Researcher: A phenylalanine sits among the arginines of this site on a transcriptional regulator from Actinomycetes. We start from a 66-residue minibinder.

Target: MTKRRYTCGLDAAIAVMGGKWKGLILFSLGDGPLRFGELGRTVSGISERILILQLREMEASGLVHREVHPQVPPKVEYSLTAFGRSLNDALAPLGEWGEEHLERIEAIP

Starting binder: PGLEDYSEEEKDLVKDYVEAYEFEDMSRKEKRALIDEIAESLIKMGLTEEEAYNLANLIVKEEEAQ

The two are predicted to dock like this:
């Protein structure tokens, strides 16, 4: 029997999320597709180099879809896949918890 | 002029070109042709030739420096 790669569902979910950026990107895409520049402006504090790397990983993980519109000038949009949307929905309670405790969290040294 | 002197729409146009064409994999000749195409699109938006090439080169050079 093959050894289980993840200890539990939380372990697997954290592995997919990695750091903070993927969750924030998922959240930003919740209301529809965004262009790369729009994502950079919406996800506070992310550098463009980090955004490129995160989006490549998220595309490879099946969380986002990258659409290149065949026009001149081109338009490139990122959107949630069904898998990405399901993860974003699962993160909503965590975001609510963060908001509820924001003042306490901001006070942590 | 730096990047802050250009509108978000102008910068987004250039960024979409860079995103659409895997710029890092392009030859020097191909990169020059892409810069010309970007500049042409910016000129159609109302920039002067000098402004268009300045913006295209600012963003493209930043990508090369990574």

Modeller: All structures and binding effects here are computed estimates that experiments would have to confirm.

Researcher: True or false: the binder mutation K15->E would outperform the start.

Modeller: False, they are predicted to tie, so the start remains the current lead. This first-helix position trades a salt bridge with target E48 for packing on target F36, with a like charge near E48. Those effects may cancel.

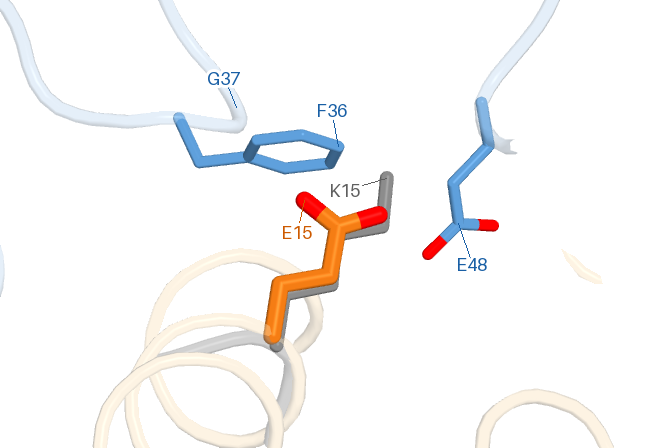
K15->E beside target F36, G37 and E48, with the old side chain gray, the new one orange and target residues blue. These views use one predicted model apiece and draw its polar contacts as dashes; the text goes by what most predictions agree on, which may be fewer bonds.

Researcher: Is the interaction likely to be reinforced by E8->H, L13->Y and K15->N?

Modeller: No, likely undermined severely. Salt bridges to target R41 and E48 lose their binder partners, and the leucine against target P73 becomes bulkier. The variant has no reliable placement, and no single mutation can be blamed.

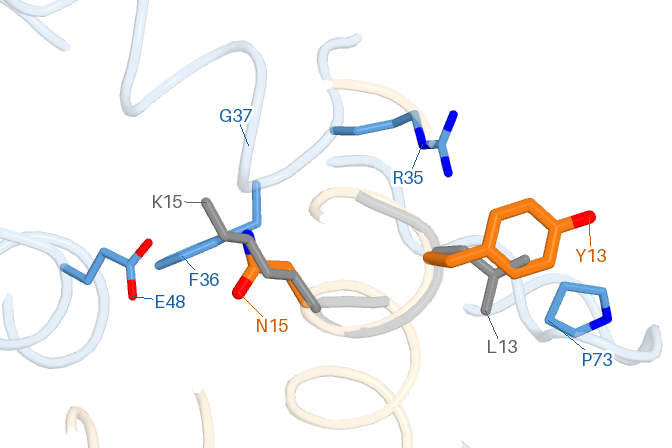
K15->N and L13->Y with target R35, F36, G37, E48 and P73.

Researcher: How do L13->F, D16->L and E37->F affect the thermodynamic favourability of binding?

Modeller: It is predicted to drop sharply. Binder D16 pairs with target R35, which leucine cannot do, while L13 rests on target P73 and E37 only grazes target V72. Losing the charge pair may matter, but the new contacts are uncertain.

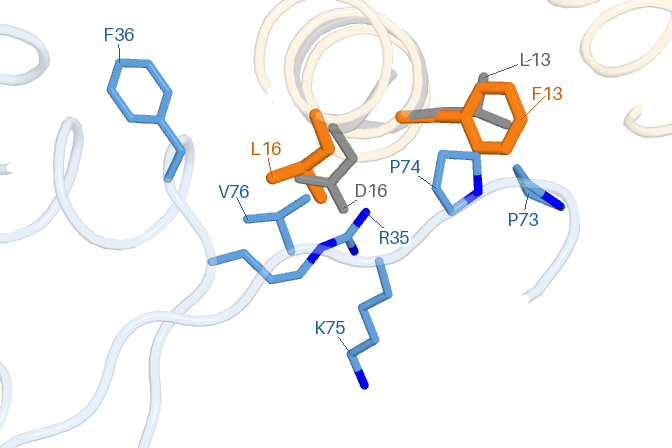
D16->L and L13->F laid onto the earlier pose, near target R35, P73 and K75.

Researcher: Are D12->N, E19->M and I38->V deleterious to binding?

Modeller: Yes, deleterious in the prediction. They remove the acids that pair with target R41 and hydrogen-bond to target Y78; binder I38 has no lasting contact to lose. Where the variant would sit is unclear.

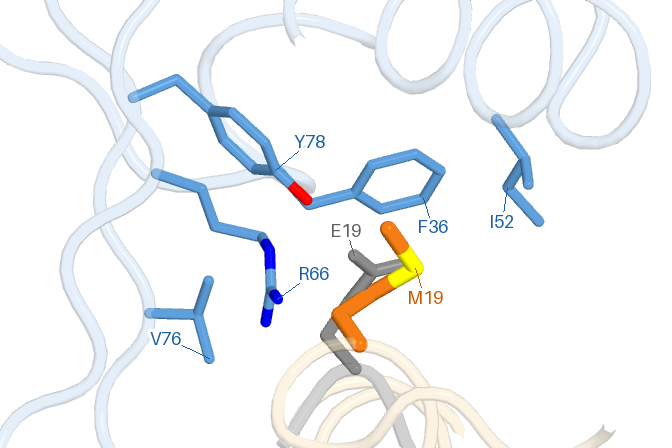
E19->M among target F36, I52, R66, V76 and Y78.

Researcher: True or false: E8->Q would outperform the current lead.

Modeller: False, it is expected to underperform. Binder E8 lies against target R41 and forms a salt bridge with it. Glutamine is similar in size yet yields no dependable pose, suggesting that the charge matters.

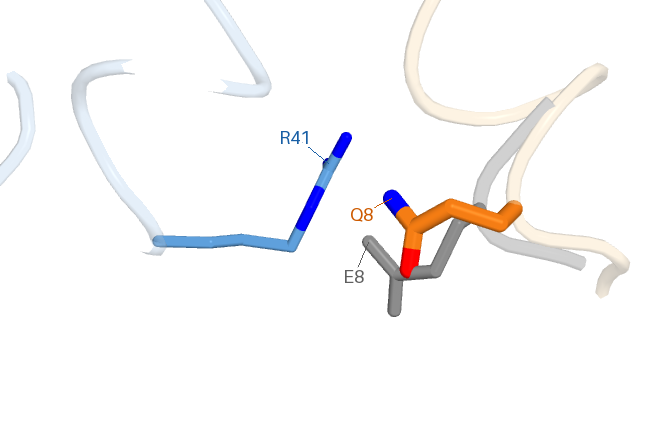
E8->Q beside target R41.

Researcher: Is K15->Y likely to reinforce the interaction?

Modeller: Yes, likely by a large margin, and it becomes the current lead. In place of the salt bridge, tyrosine lies across target F36, G37 and E48 and hydrogen-bonds to E48. Glycine's lack of a side chain plausibly leaves room for a ring. Binder D16 also gains a hydrogen bond to the target's V76 backbone, and binder E63 no longer sits near the like-charged E48.

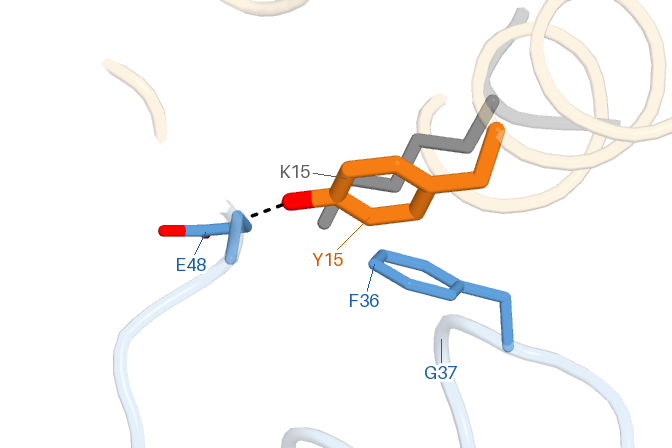
K15->Y with target F36, G37 and E48.

Researcher: How does E63->M affect the favourability of binding?

Modeller: The computed favourability goes down. Neither residue at this third-helix position holds a steady contact. Binder M45 and A65 pick up contacts with target P73 and R49, so the contacts leave the decline unexplained.

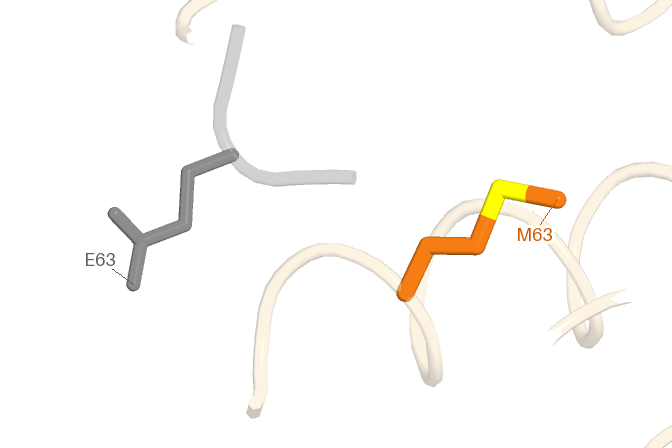
E63->M, with the old binder laid onto the new pose and no target residue close enough to draw.

Researcher: Are L13->Y, E19->K and E24->H deleterious?

Modeller: Yes, predicted binding suffers. Position 13 still touches target P73. Lysine keeps the packing on target F36 and V76 but loses the hydrogen bond to Y78, and histidine replaces a salt bridge to target R56 with a hydrogen bond and packing. Removing acids near arginines may outweigh new contacts at the binder's C-terminal end.

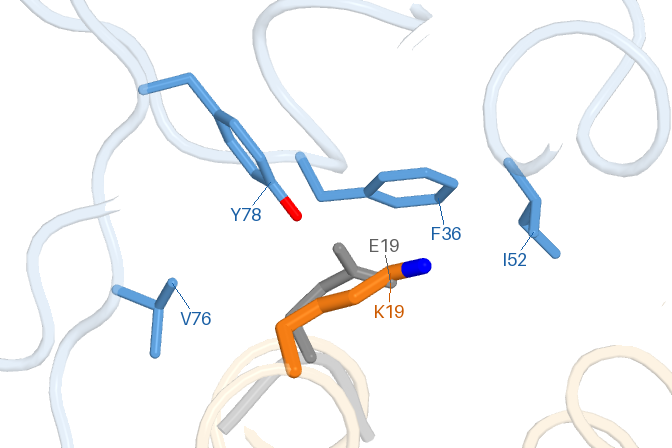
E19->K with target F36, I52, V76 and Y78.

Researcher: Is binding enhanced by D12->W, Y15->V, D16->Y and Y21->W?

Modeller: No, it is modelled as greatly diminished. Bulky rings replace the partners of target R41 and R35, and the ring over target F36 disappears. Binder Y21 only brushes target R66 beforehand. No trustworthy pose emerges, and the causes cannot be separated.

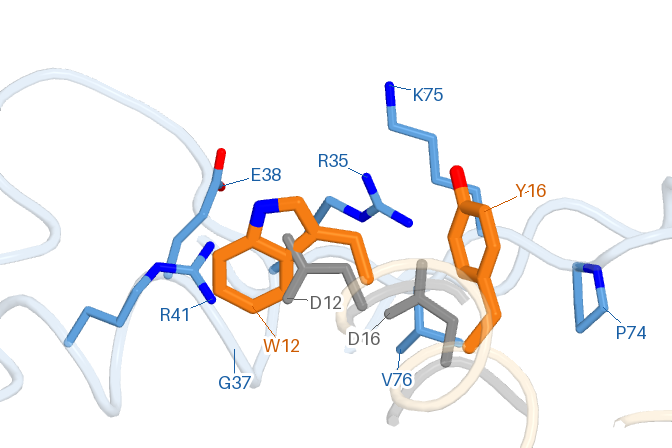
D16->Y and D12->W laid onto the earlier pose, near target R35, R41 and V76.

Researcher: True or false: E8->R, Y15->E and Y17->T would beat the current lead.

Modeller: False, they are predicted to fall far behind. Arginine would probably repel target R41, and the rings that cover target F36 and the P73 and P74 loop are gone. The new arrangement is unresolved.

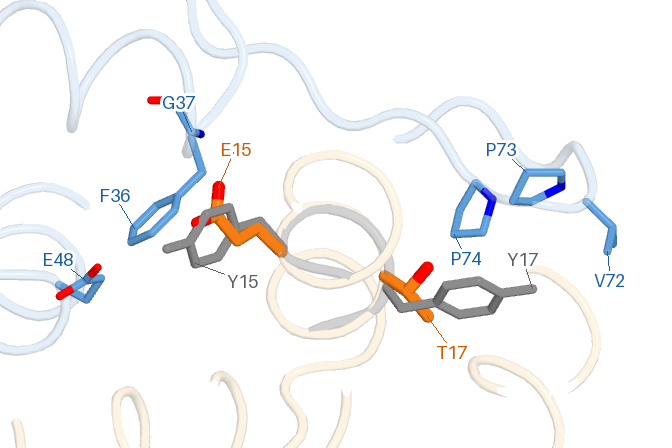
Y15->E and Y17->T laid onto the earlier pose, near target F36, E48, P73 and P74.

Researcher: Is Y15->F likely to reinforce the interaction?

Modeller: No, it is likely left as is, and tyrosine stays. Phenylalanine covers the same target residues, F36, G37 and E48, without the hydrogen bond. The ring therefore seems to matter more than the hydroxyl.

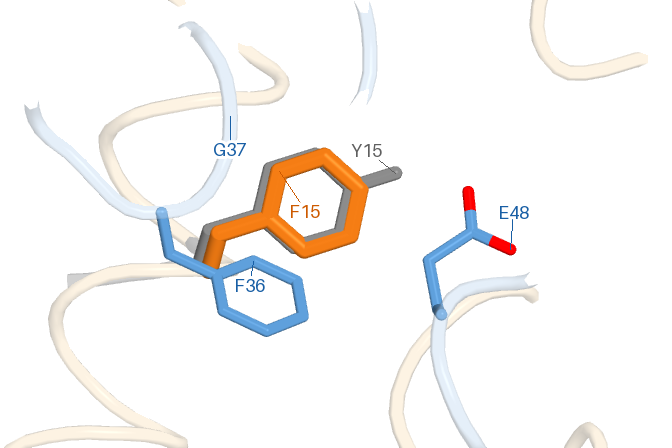
Y15->F with target F36, G37 and E48.

Researcher: What does R28->E do to the favourability of binding?

Modeller: It is essentially unaffected in the prediction, and the mutation is not kept. This second-helix position has no persistent target contact with either charge.

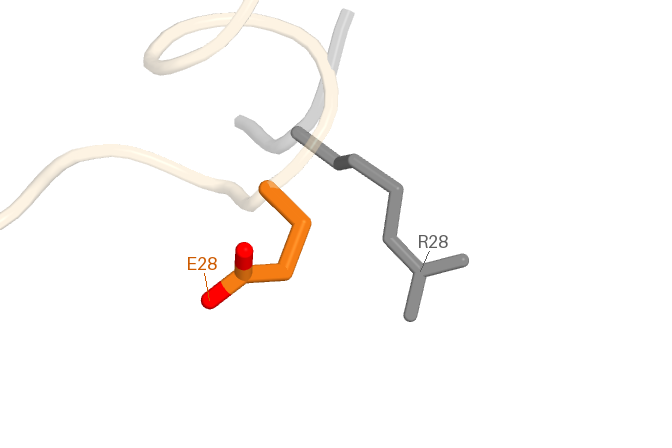
R28->E, with no target residue close enough to draw.

Researcher: Is A20->Q deleterious?

Modeller: Yes, it is predicted to be strongly so. Alanine nestles against target P74, whereas glutamine meets V76 instead. Binder E19 swaps its backbone hydrogen bond to target R66 for a salt bridge, binder E22 pairs with target R56, and binder E63 nears target E48. A long polar side chain may disturb a close fit.

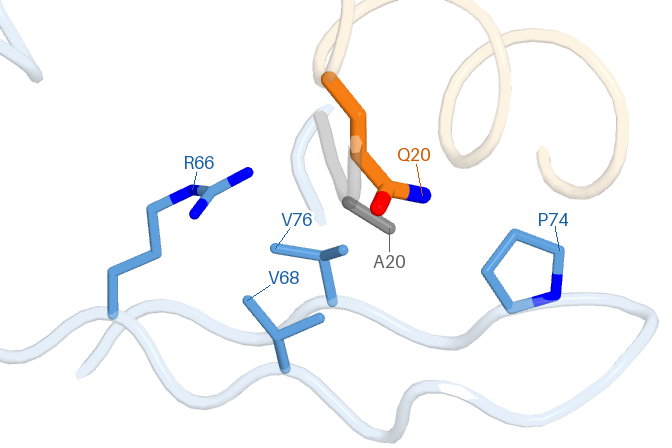
A20->Q with target R66, V68, P74 and V76.

Researcher: Is binding enhanced by E19->M, A20->V and E62->R?

Modeller: Yes, predicted binding is enhanced, making this the current lead. Methionine loses the hydrogen bond to target Y78 but adds I52 to its packing on F36 and V76. Valine stays on target P74, and arginine forms a salt bridge with target E48. These gains apparently outweigh binder D12 and E63 approaching target acids, though this round cannot divide the credit.

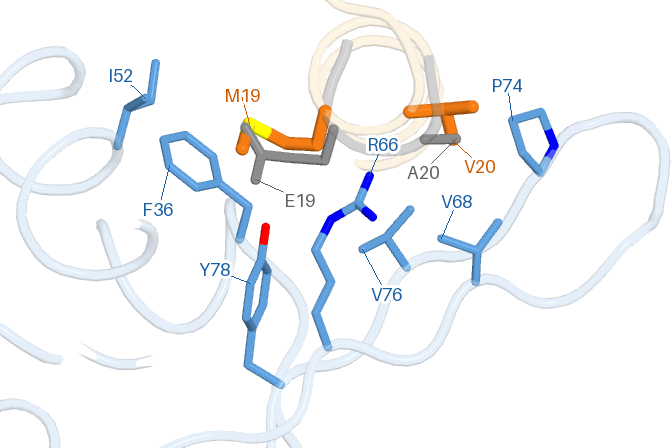
E19->M and A20->V with target F36, I52, P74, V76 and Y78.

Researcher: True or false: M19->E would outperform the current lead.

Modeller: False, it is expected to underperform. Glutamate regains the hydrogen bond to target Y78 and pairs with R66, but loses I52. In this background, methionine's hydrophobic packing seems worth more.

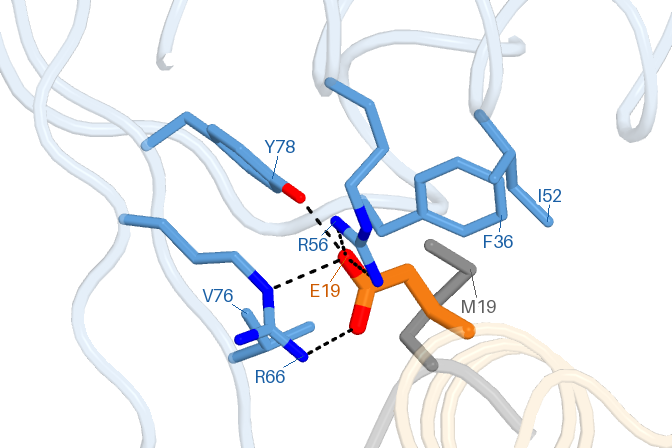
M19->E with target F36, I52, R66 and Y78.

Researcher: Is D12->N likely to reinforce the interaction?

Modeller: No, likely undermined badly. The salt bridge to target R41 gives way to a hydrogen bond to the target's G37 backbone. The charge pair appears valuable even with the target's acidic E38 nearby.

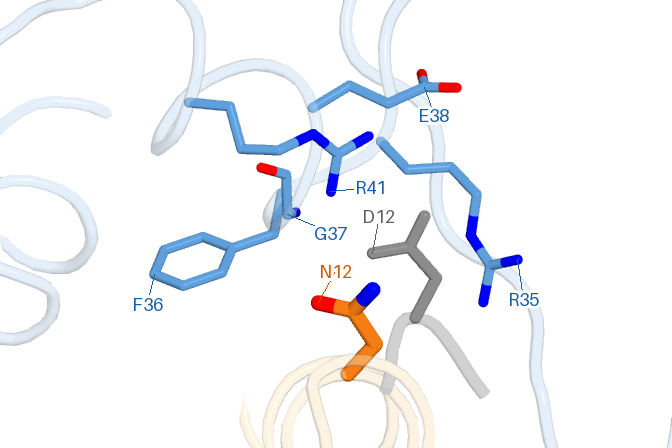
D12->N with target G37, E38 and R41.

Researcher: How do L13->T, M19->E, E24->W and E63->M affect the favourability of binding?

Modeller: It is computed to rise greatly, and this becomes the current lead. Loop position 24, lacking a steady contact in the previous lead, now lays tryptophan on target E48, R49 and I52. Methionine packs against E48 where a like charge used to sit. Threonine keeps target P73, and glutamate engages target R56, R66 and Y78. Binder E9 also pairs with target R35.

Tryptophan's broad surface is a plausible source of the gain, but it is never tested alone. M19->E and E63->M each lower predicted binding singly, so their effects are either outweighed here or depend on their neighbours.

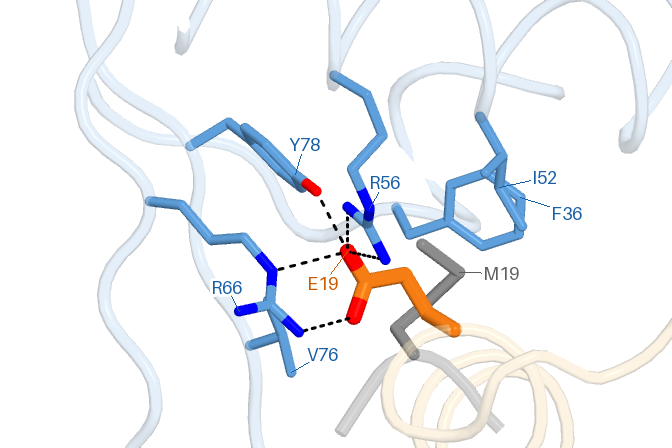
M19->E with target F36, I52, R56, R66, V76 and Y78.

Researcher: Are E9->D, Y15->I, D16->E and W24->F deleterious?

Modeller: Yes, deleterious as modelled. The shorter acid at 9 loses target R35, isoleucine loses target G37, and phenylalanine keeps only target R49. Position 16 retains its salt bridge and hydrogen bond. Reduced reach and coverage probably outweigh some new packing by binder E19 and V20.

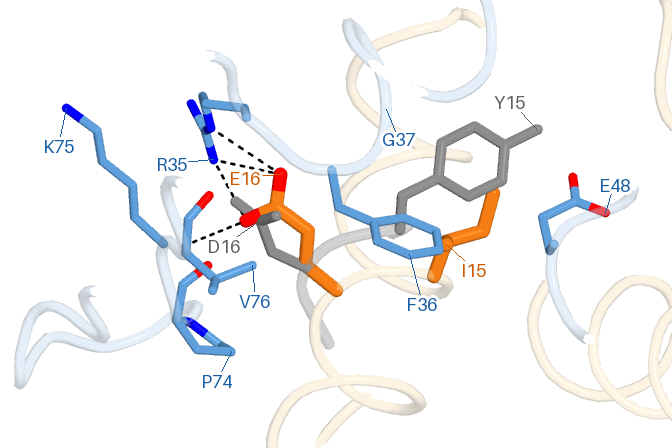
D16->E and Y15->I with target R35, F36, G37, E48 and V76.

Researcher: Which design ranks highest overall?

Modeller: The one carrying L13->T, K15->Y, A20->V, E24->W, E62->R and E63->M. Its predicted binding is far better than the start's, and its interface is modelled with confidence.

Final binder: PGLEDYSEEEKDTVYDYVEVYEFWDMSRKEKRALIDEIAESLIKMGLTEEEAYNLANLIVKRMEAQ

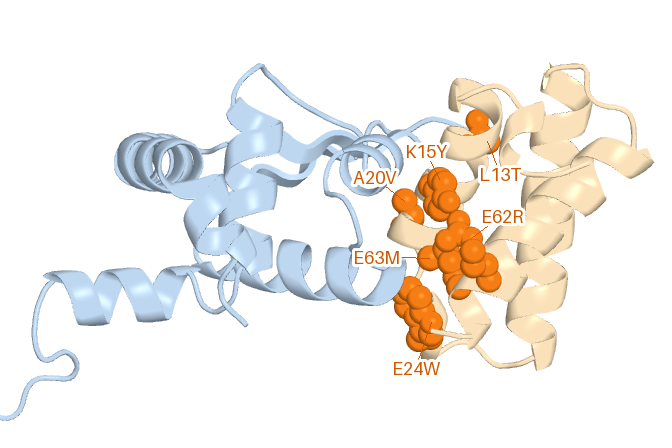
The final complex, with the target pale blue, the binder pale orange and side chains that differ from the start as orange spheres.

Researcher: What does this target want from a binder?

Modeller: The predictions favour acids along the binder's first helix: E8 and D12 for target R41, each supported by a single mutation, and, less directly, E9 and D16 for target R35. They favour an aromatic ring at binder 15 over target F36 and G37, and a compact alanine or valine at 20 against target P74, with binder 13 and Y17 resting on the same loop.

Binder 19 packs on target F36 and V76; methionine wins the direct comparison, although the best design has glutamate. Around target E48, the favoured combination is tryptophan at 24, arginine at 62 and methionine at 63, with individual shares unresolved.

The predictions argue against neutralising binder 8 or 12, placing a long polar residue like glutamine at 20, or giving up the ring at 15.